Reshaping a minibinder against a bacterial glutaredoxin

The surface this binder covers is a helix and its neighboring loops on a glutaredoxin family protein from a Spirochaetales bacterium. The helix is rich in lysine and arginine, while the loops expose leucine and phenylalanine side chains. An 87-residue minibinder lies across it, using its second and third helices and the loop between them. All structures and binding effects described here come from computation, and none has been measured.

Target sequence: MIDRAYFDRSGATEGDPKVYLYALSDCEHCRAGMAYLDAHRIPYRYVYVDQLPPEVRINFKKEVGRRFYRNLLFPMLELPNGELLFGFEEPIWREKLDLPSL

Starting binder: QTIEEILDENFGSLSPEDKEELKELAIYGLMDDEHESEKTIREDLEAGFKEFKKIMEEAGASGYSEEELKSIFERLVEAVKEARKQQ

The predicted pose of the binder on its target:
Amino acid sequence: MIDRAYFDRSGATEGDPKVYLYALSDCEHCRAGMAYLDAHRIPYRYVYVDQLPPEVRINFKKEVGRRFYRNLLFPMLELPNGELLFGFEEPIWREKLDLPSL
Amino acid sequence: QTIEEILDENFGSLSPEDKEELKELAIYGLMDDEHESEKTIREDLEAGFKEFKKIMEEAGASGYSEEELKSIFERLVEAVKEARKQQ
């Protein structure tokens, strides 16, 4: 996966990150996912994958393909157990993060 | 023409492991998300071609000119674009 050093951006909630978000810098679904995490006061870090060096981005794409048999689908959320969620879907994020309905 | 057909047609003598690495580069590494900018796509194609050449060199495939590798790579890129249209 991507080196944690690239996750220098943080959400609105302070504290040690519980999850890591993979985003694109101009992406409506990514903004929706971030807003969801912020609303639930979940500490997270995020990276804009489109701002990474291209060789890092290509290796990331290949690794996700090898491990999950999928192409990227933004945003992606890396859970504490190493599971990767593809795309923002509120019911799925709510279940996986054990959150109440808003 | 599919990615597998291009690889089999042009690189039939490569080991299964080397073909798999090329297939992973094409299917995953060169696939772009619909929200990626044209600049990012161009950067990834340049880096992808460098990775493609590295894989061929490590596989011991010395019988190809730079022009031949570029031509085959461009066919892989076109196959990826076609696969994207099917989605």

At the outset, the binder's Glu24, Glu36, Glu43, Asp44 and Glu51 form salt bridges with the target's Arg57, Lys61, Lys62 and Arg66. Binder residues Ile27, Tyr28, Met31 and Asp33 reach toward the target loop running from Tyr69 to Phe74. Each mutant is built on, and compared with, the parent, meaning the best design so far. Substitutions are always in the binder.

The first mutant is E24D, and predicted binding is essentially unchanged. In helix 2, the shorter aspartate still lies against the target's Arg66 and pairs with its charge. The binder's Glu21 gains salt bridges to the target's Lys62 and Arg66, without a clear benefit. The starting design remains the parent.

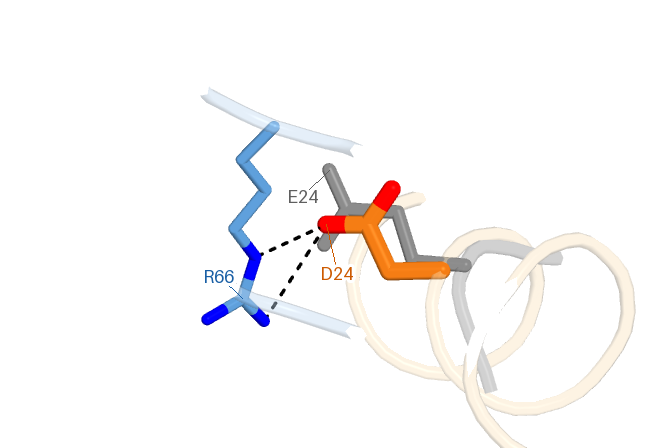
E24D beside the target's Arg66, with the old side chain in gray, the new one in orange and the target in blue. Only one of the repeated predictions is pictured each time, with dashes for its possible hydrogen bonds; the discussion ignores those that don't recur across predictions.

E24D+D33A ranks better. In the binder's loop, Asp33 rested against the target's Phe74, whereas alanine touches both Phe74 and Leu72. A methyl group plausibly suits this greasy patch better than a carboxylate, which prefers water. Since E24D alone made little difference, D33A is the likely source of the gain. Both substitutions are carried forward.

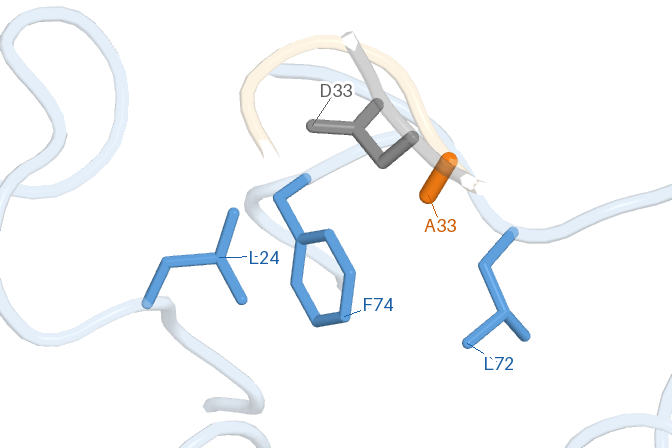
D33A with target residues Leu24, Leu72 and Phe74.

T40V, in helix 3, is predicted to be tolerated. Valine trades threonine's hydroxyl for a methyl, stays against the target's Arg57 and adds contact with Asp50. The similar shape appears to be enough here, but with no advantage the parent keeps threonine.

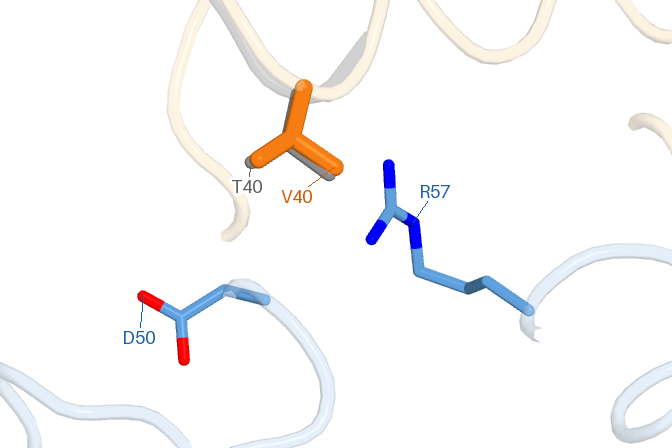
T40V near the target's Asp50 and Arg57.

With E51M, predicted binding again stays about level. This helix 3 position gives up a salt bridge to the target's Lys62 and settles against Ile58. The new hydrophobic contact may offset the lost charge pair. The substitution is not kept.

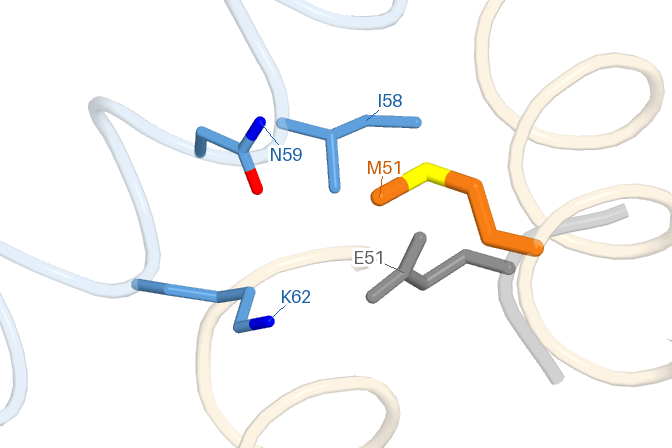
E51M alongside Ile58, Asn59 and Lys62 of the target.

K23Y is computed to be favorable. Neither lysine nor tyrosine at this helix 2 position makes lasting contact with the target, so any effect is presumably indirect. Elsewhere, binder Leu25 comes to rest on target Lys62, Tyr28 hydrogen bonds to the backbone of target Gly65, and the terminal Gln87 hydrogen bonds to target Asn71. The helix may sit a little differently, and this mutant becomes the parent.

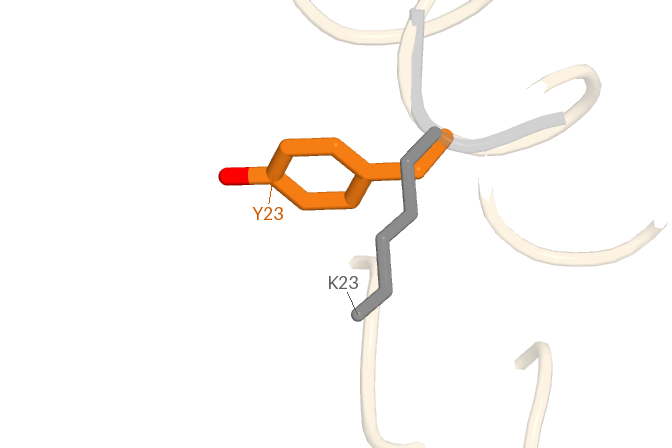
K23Y, with no target residue near enough to be drawn.

E43M brings a predicted loss. Methionine preserves this helix 3 residue's contact with the target's Pro54 but cannot form the salt bridge to Arg57. The binder's Leu25 and Gln87 lose their contacts too. Unlike at position 51, methionine finds no new partner to make up for the charge, which may explain the difference.

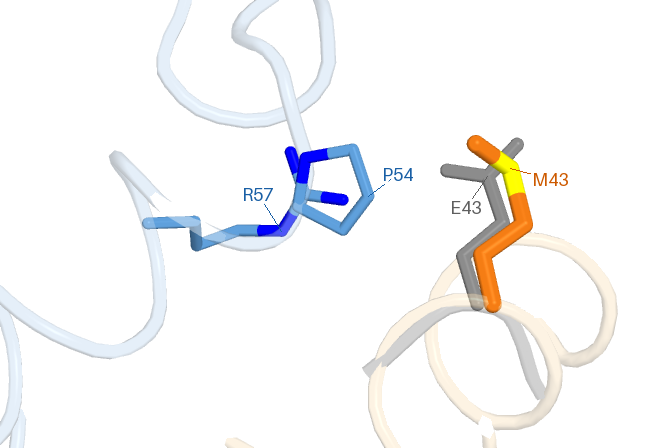
E43M next to the target's Pro54 and Arg57.

M31F ranks worse. Like methionine, phenylalanine at this loop position lies on the target's Asn71, and the backbone hydrogen bond to Lys61 persists. The binder's Gln87 lets go of Asn71, but the local contacts offer no clear explanation. Met31 stays.

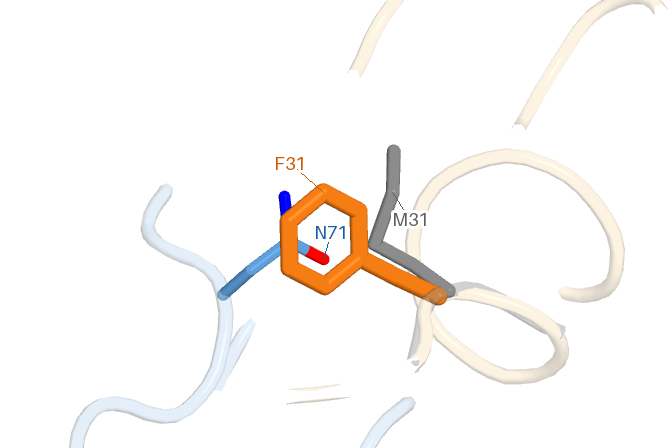
M31F and the target's Asn71.

For E34P+H35G, predicted binding is improved. In the binder's loop, Glu34 only grazed the target's Leu24 and Leu73, while proline sits against Leu73. Position 35 merely brushes Leu24, before and after. Proline offers a nonpolar ring and glycine permits backbone angles that other residues avoid, so together they may fit the loop to the leucines. Their contributions cannot be separated, and both enter the parent.

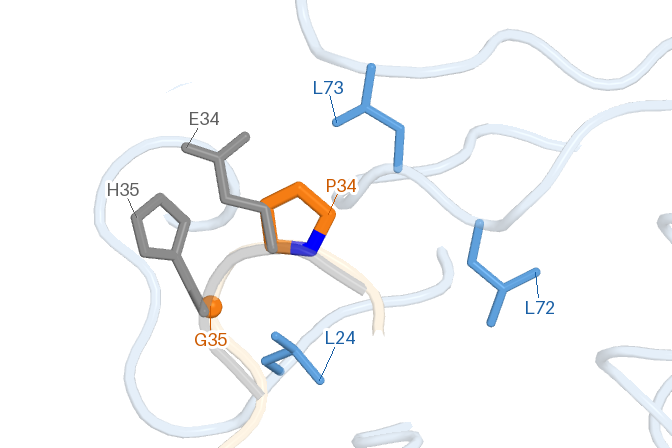
E34P+H35G with the target's Leu24, Leu72 and Leu73.

Y28E is predicted to be highly damaging. Tyr28, in helix 2, lies over the target's Gly65 and hydrogen bonds to its backbone. Glutamate touches Gly65 and Lys62 but loses that bond, and the binder's Glu21 loses its salt bridges. Glycine leaves the target backbone exposed, and a flat ring probably covers it better than a flexible acid, even with positive charges nearby.

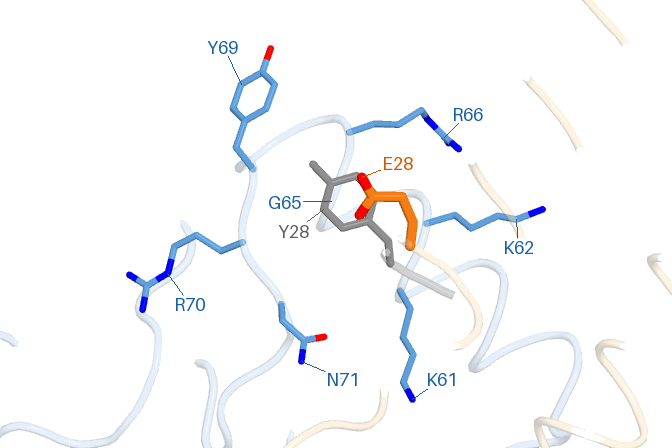
Y28E among target residues including Lys62, Gly65 and Arg66.

D24L+I27T, both in helix 2, leaves predicted binding about the same. Leucine gives up the salt bridge to the target's Arg66 but lies along Arg66 and Lys62, whose long stems can accept nonpolar contact. Threonine retains position 27's backbone hydrogen bond to target Asn71. The binder's Tyr28 exchanges its bond to Gly65 for packing against target Tyr69, Arg70 and Asn71, suggesting that this bond is replaceable. The parent stands.

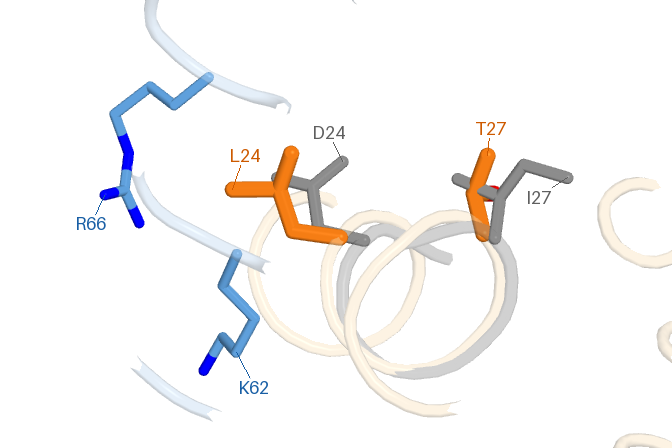
D24L+I27T, shown with the target's Lys62 and Arg66.

A47L gives a large predicted loss. Ala47 in helix 3 sits against the target's Pro54, and leucine reaches Glu55 and Ile58 as well. However, the binder's Glu21 salt bridges and Leu25 contact, over in helix 2, disappear. Extra bulk at a close approach may shift the whole binder, costing more than it adds.

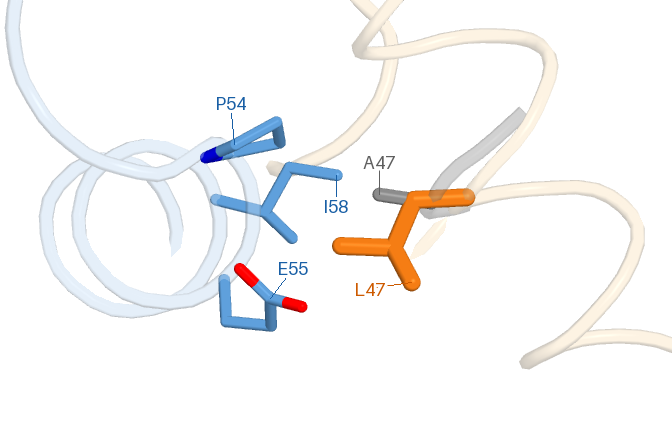
A47L facing Pro54, Glu55 and Ile58 on the target.

M31D+A47F is computed to be unfavorable. Aspartate keeps the loop's contacts with the target's Lys61 and Asn71. Phenylalanine touches the same target residues as Leu47 did, and the same helix 2 contacts vanish. That echo points toward crowding at position 47, although M31D may contribute, and the milder loss with a bigger side chain shows that size is not the whole story.

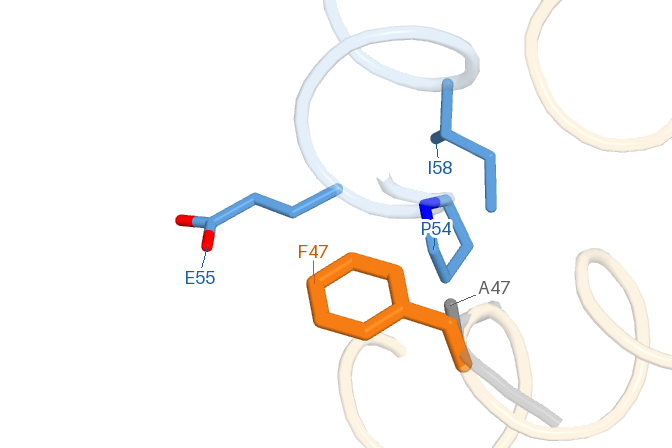
A47F facing the target's Pro54, Glu55 and Ile58.

Predicted binding is reduced for Y28W+M31Q. Tryptophan spreads over the target's Lys62, Gly65, Tyr69 and Arg70 but lacks tyrosine's hydrogen bond. Glutamine adds packing on target Lys61 and Leu72, and a hydrogen bond to the Leu72 backbone. Meanwhile, the binder's Glu21 salt bridges and Ile27 backbone bond are lost. Local additions may come at the expense of the wider fit, though neither substitution can be singled out.

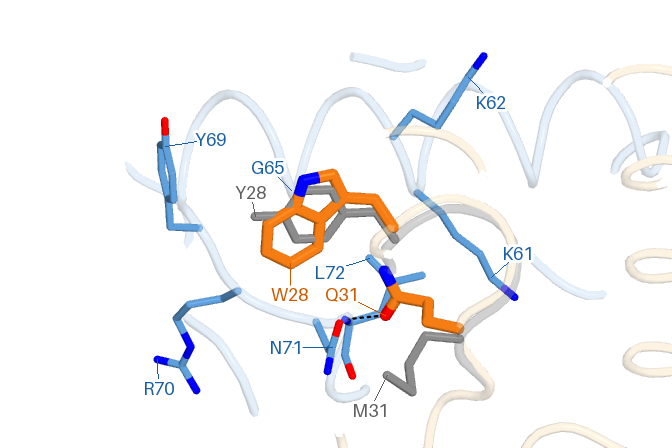
Y28W+M31Q with target residues including Lys61, Gly65, Tyr69 and Leu72.

Y28W+G48L ranks far worse. Tryptophan makes the same contacts as in the previous mutant. In helix 3, Gly48 scarcely reached the target's Ile58, and leucine now presses against it. The binder's Glu21 and Leu25 disengage, as they did when position 47 grew. This stretch may have little spare room, but the leucine's effect cannot be separated from the tryptophan's.

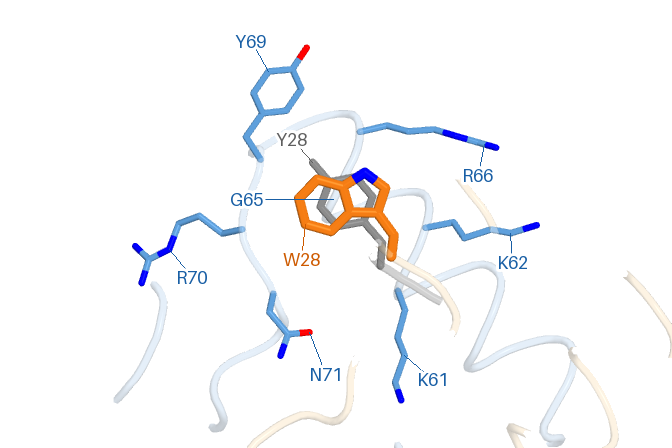
Y28W among target residues including Lys62, Gly65, Tyr69 and Arg70.

M31E+D44Q is computed to be strongly unfavorable. Glutamate preserves the contacts of Met31. In helix 3, Asp44 bridged the target's Arg57 and Lys61, whereas neutral glutamine leaves Arg57, stays on Ile58 and only hydrogen bonds to Lys61. The binder's Leu25, Ile27 and Gln87 also lose contacts. Removing a charge shared between basic residues is a plausible cause, though M31E may add to the cost.

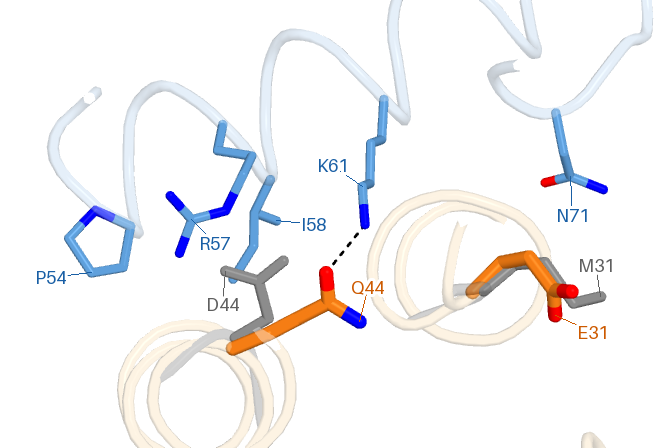
M31E+D44Q with target residues including Arg57, Ile58, Lys61 and Asn71.

L25Q sharply reduces predicted binding. Leucine in helix 2 packed against the target's Lys62, and glutamine hydrogen bonds to it instead. The binder's Glu51 loses its salt bridge to that lysine, while Ile27 and Pro34 lose their holds on the target loop. Nonpolar support for the lysine's stem seems more useful here than another polar partner for its tip.

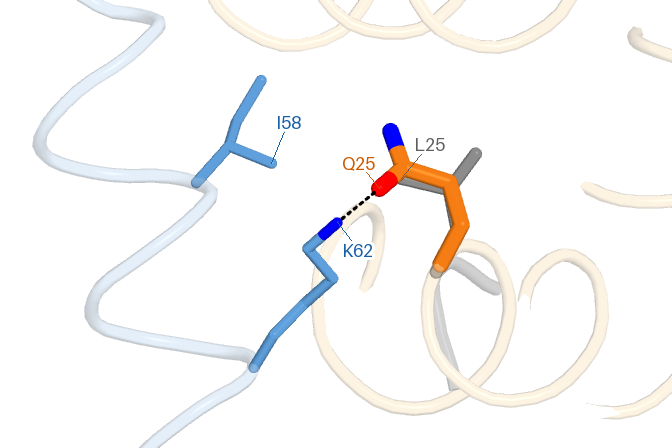
L25Q beside the target's Ile58 and Lys62.

I27L+Y28Q, a pair of helix 2 neighbors, ranks worse. Leu27 loses the backbone hydrogen bond to the target's Asn71 and hardly reaches it. Gln28 touches target Lys62 and Gly65 without tyrosine's hydrogen bond. The binder's Glu21 salt bridges and Asp24 packing on Arg66 also go, as with Y28E, which casts suspicion on the missing ring.

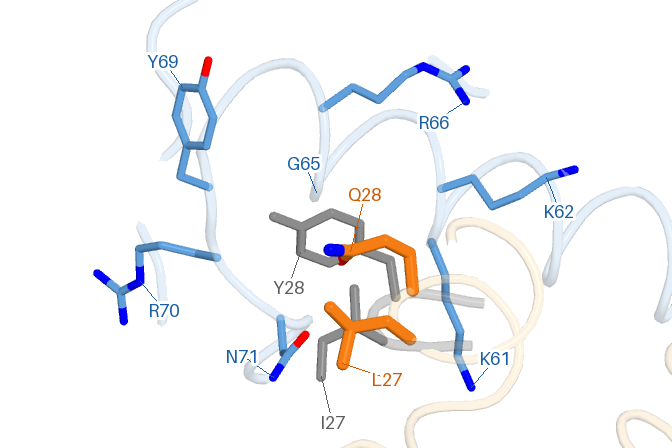
I27L+Y28Q with target residues including Lys62, Gly65 and Asn71.

A33N+E36R, in the binder's loop, is predicted to be very damaging. Asparagine still contacts the target's Leu72 and Phe74, but returns a polar group to that patch. Glu36 lay on target Leu24 and paired with Lys61, and arginine instead puts a positive charge close to that lysine. Repulsion is a natural explanation, although both changes could hurt.

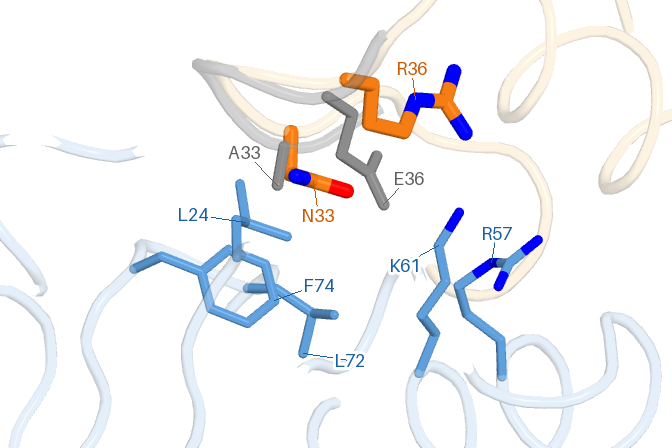
A33N+E36R with target residues including Lys61, Leu72 and Phe74.

Y28Q on its own gives a predicted loss. Glutamine again touches the target's Lys62 and Gly65, with the same losses at the binder's Glu21 and Asp24. This substitution is therefore enough to reproduce the setback seen with I27L+Y28Q, and it supports the inference that a flexible polar side chain is a poor replacement for tyrosine here.

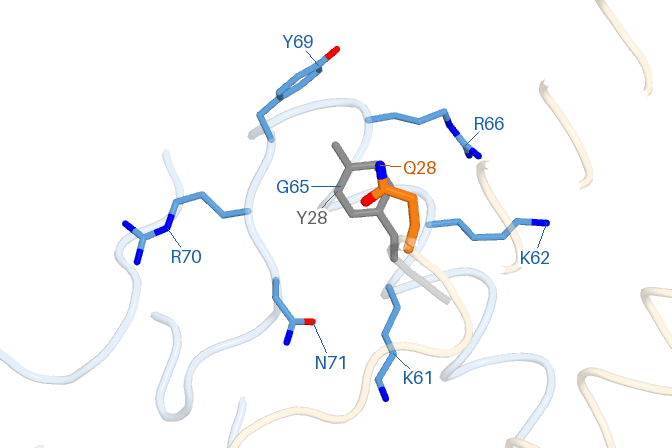
Y28Q among target residues including Lys62, Gly65 and Arg66.

The best design overall is the parent carrying K23Y+E24D+D33A+E34P+H35G. It ranks far better than the starting binder in predicted binding, and its interface is modelled with confidence.

Final binder: QTIEEILDENFGSLSPEDKEELYDLAIYGLMDAPGESEKTIREDLEAGFKEFKKIMEEAGASGYSEEELKSIFERLVEAVKEARKQQ

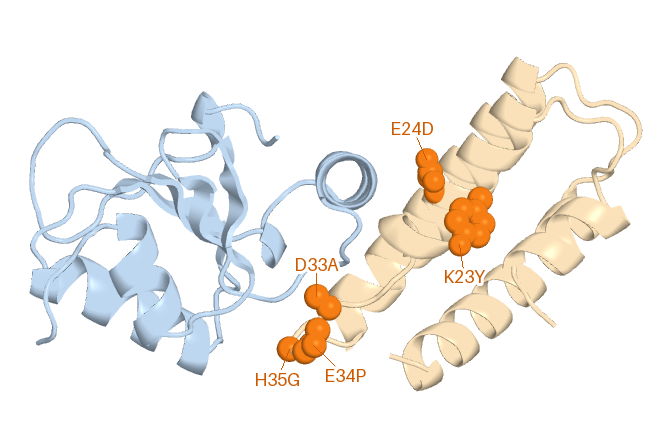
The final complex, with the target in pale blue, the binder in pale orange and the side chains that differ from the start as orange spheres.

Against this target, the predictions favor acidic side chains facing the basic helix. The binder's Glu43 pairs with target Arg57, Asp44 with Arg57 and Lys61, and Glu36 with Lys61. Neutralizing or reversing these charges is best avoided, with the clearest evidence at position 43, the only one changed alone. Binder Glu21, Asp24 and Glu51 meet target Lys62 and Arg66, but positions 24 and 51 also accept nonpolar replacements in the mutants tried, as does position 40.

In helix 2, the predictions favor leucine at 25 against the target's Lys62, tyrosine at 28 over Gly65, and tyrosine at 23 despite its lack of direct contact. The binder's backbone at 27 and 31 bonds to target Asn71 and Lys61 respectively, and no mutant replacing Met31 matches the parent. The target's Leu72, Leu73 and Phe74 appear to suit a compact nonpolar loop, supplied by the binder's Ala33 and Pro34 with Gly35 alongside. Finally, the models favor keeping Ala47 small, and probably Gly48 too, where helix 3 passes the target's Pro54 and Ile58. Larger side chains there touch more of the target, but the designs carrying them lose contacts elsewhere and rank worse.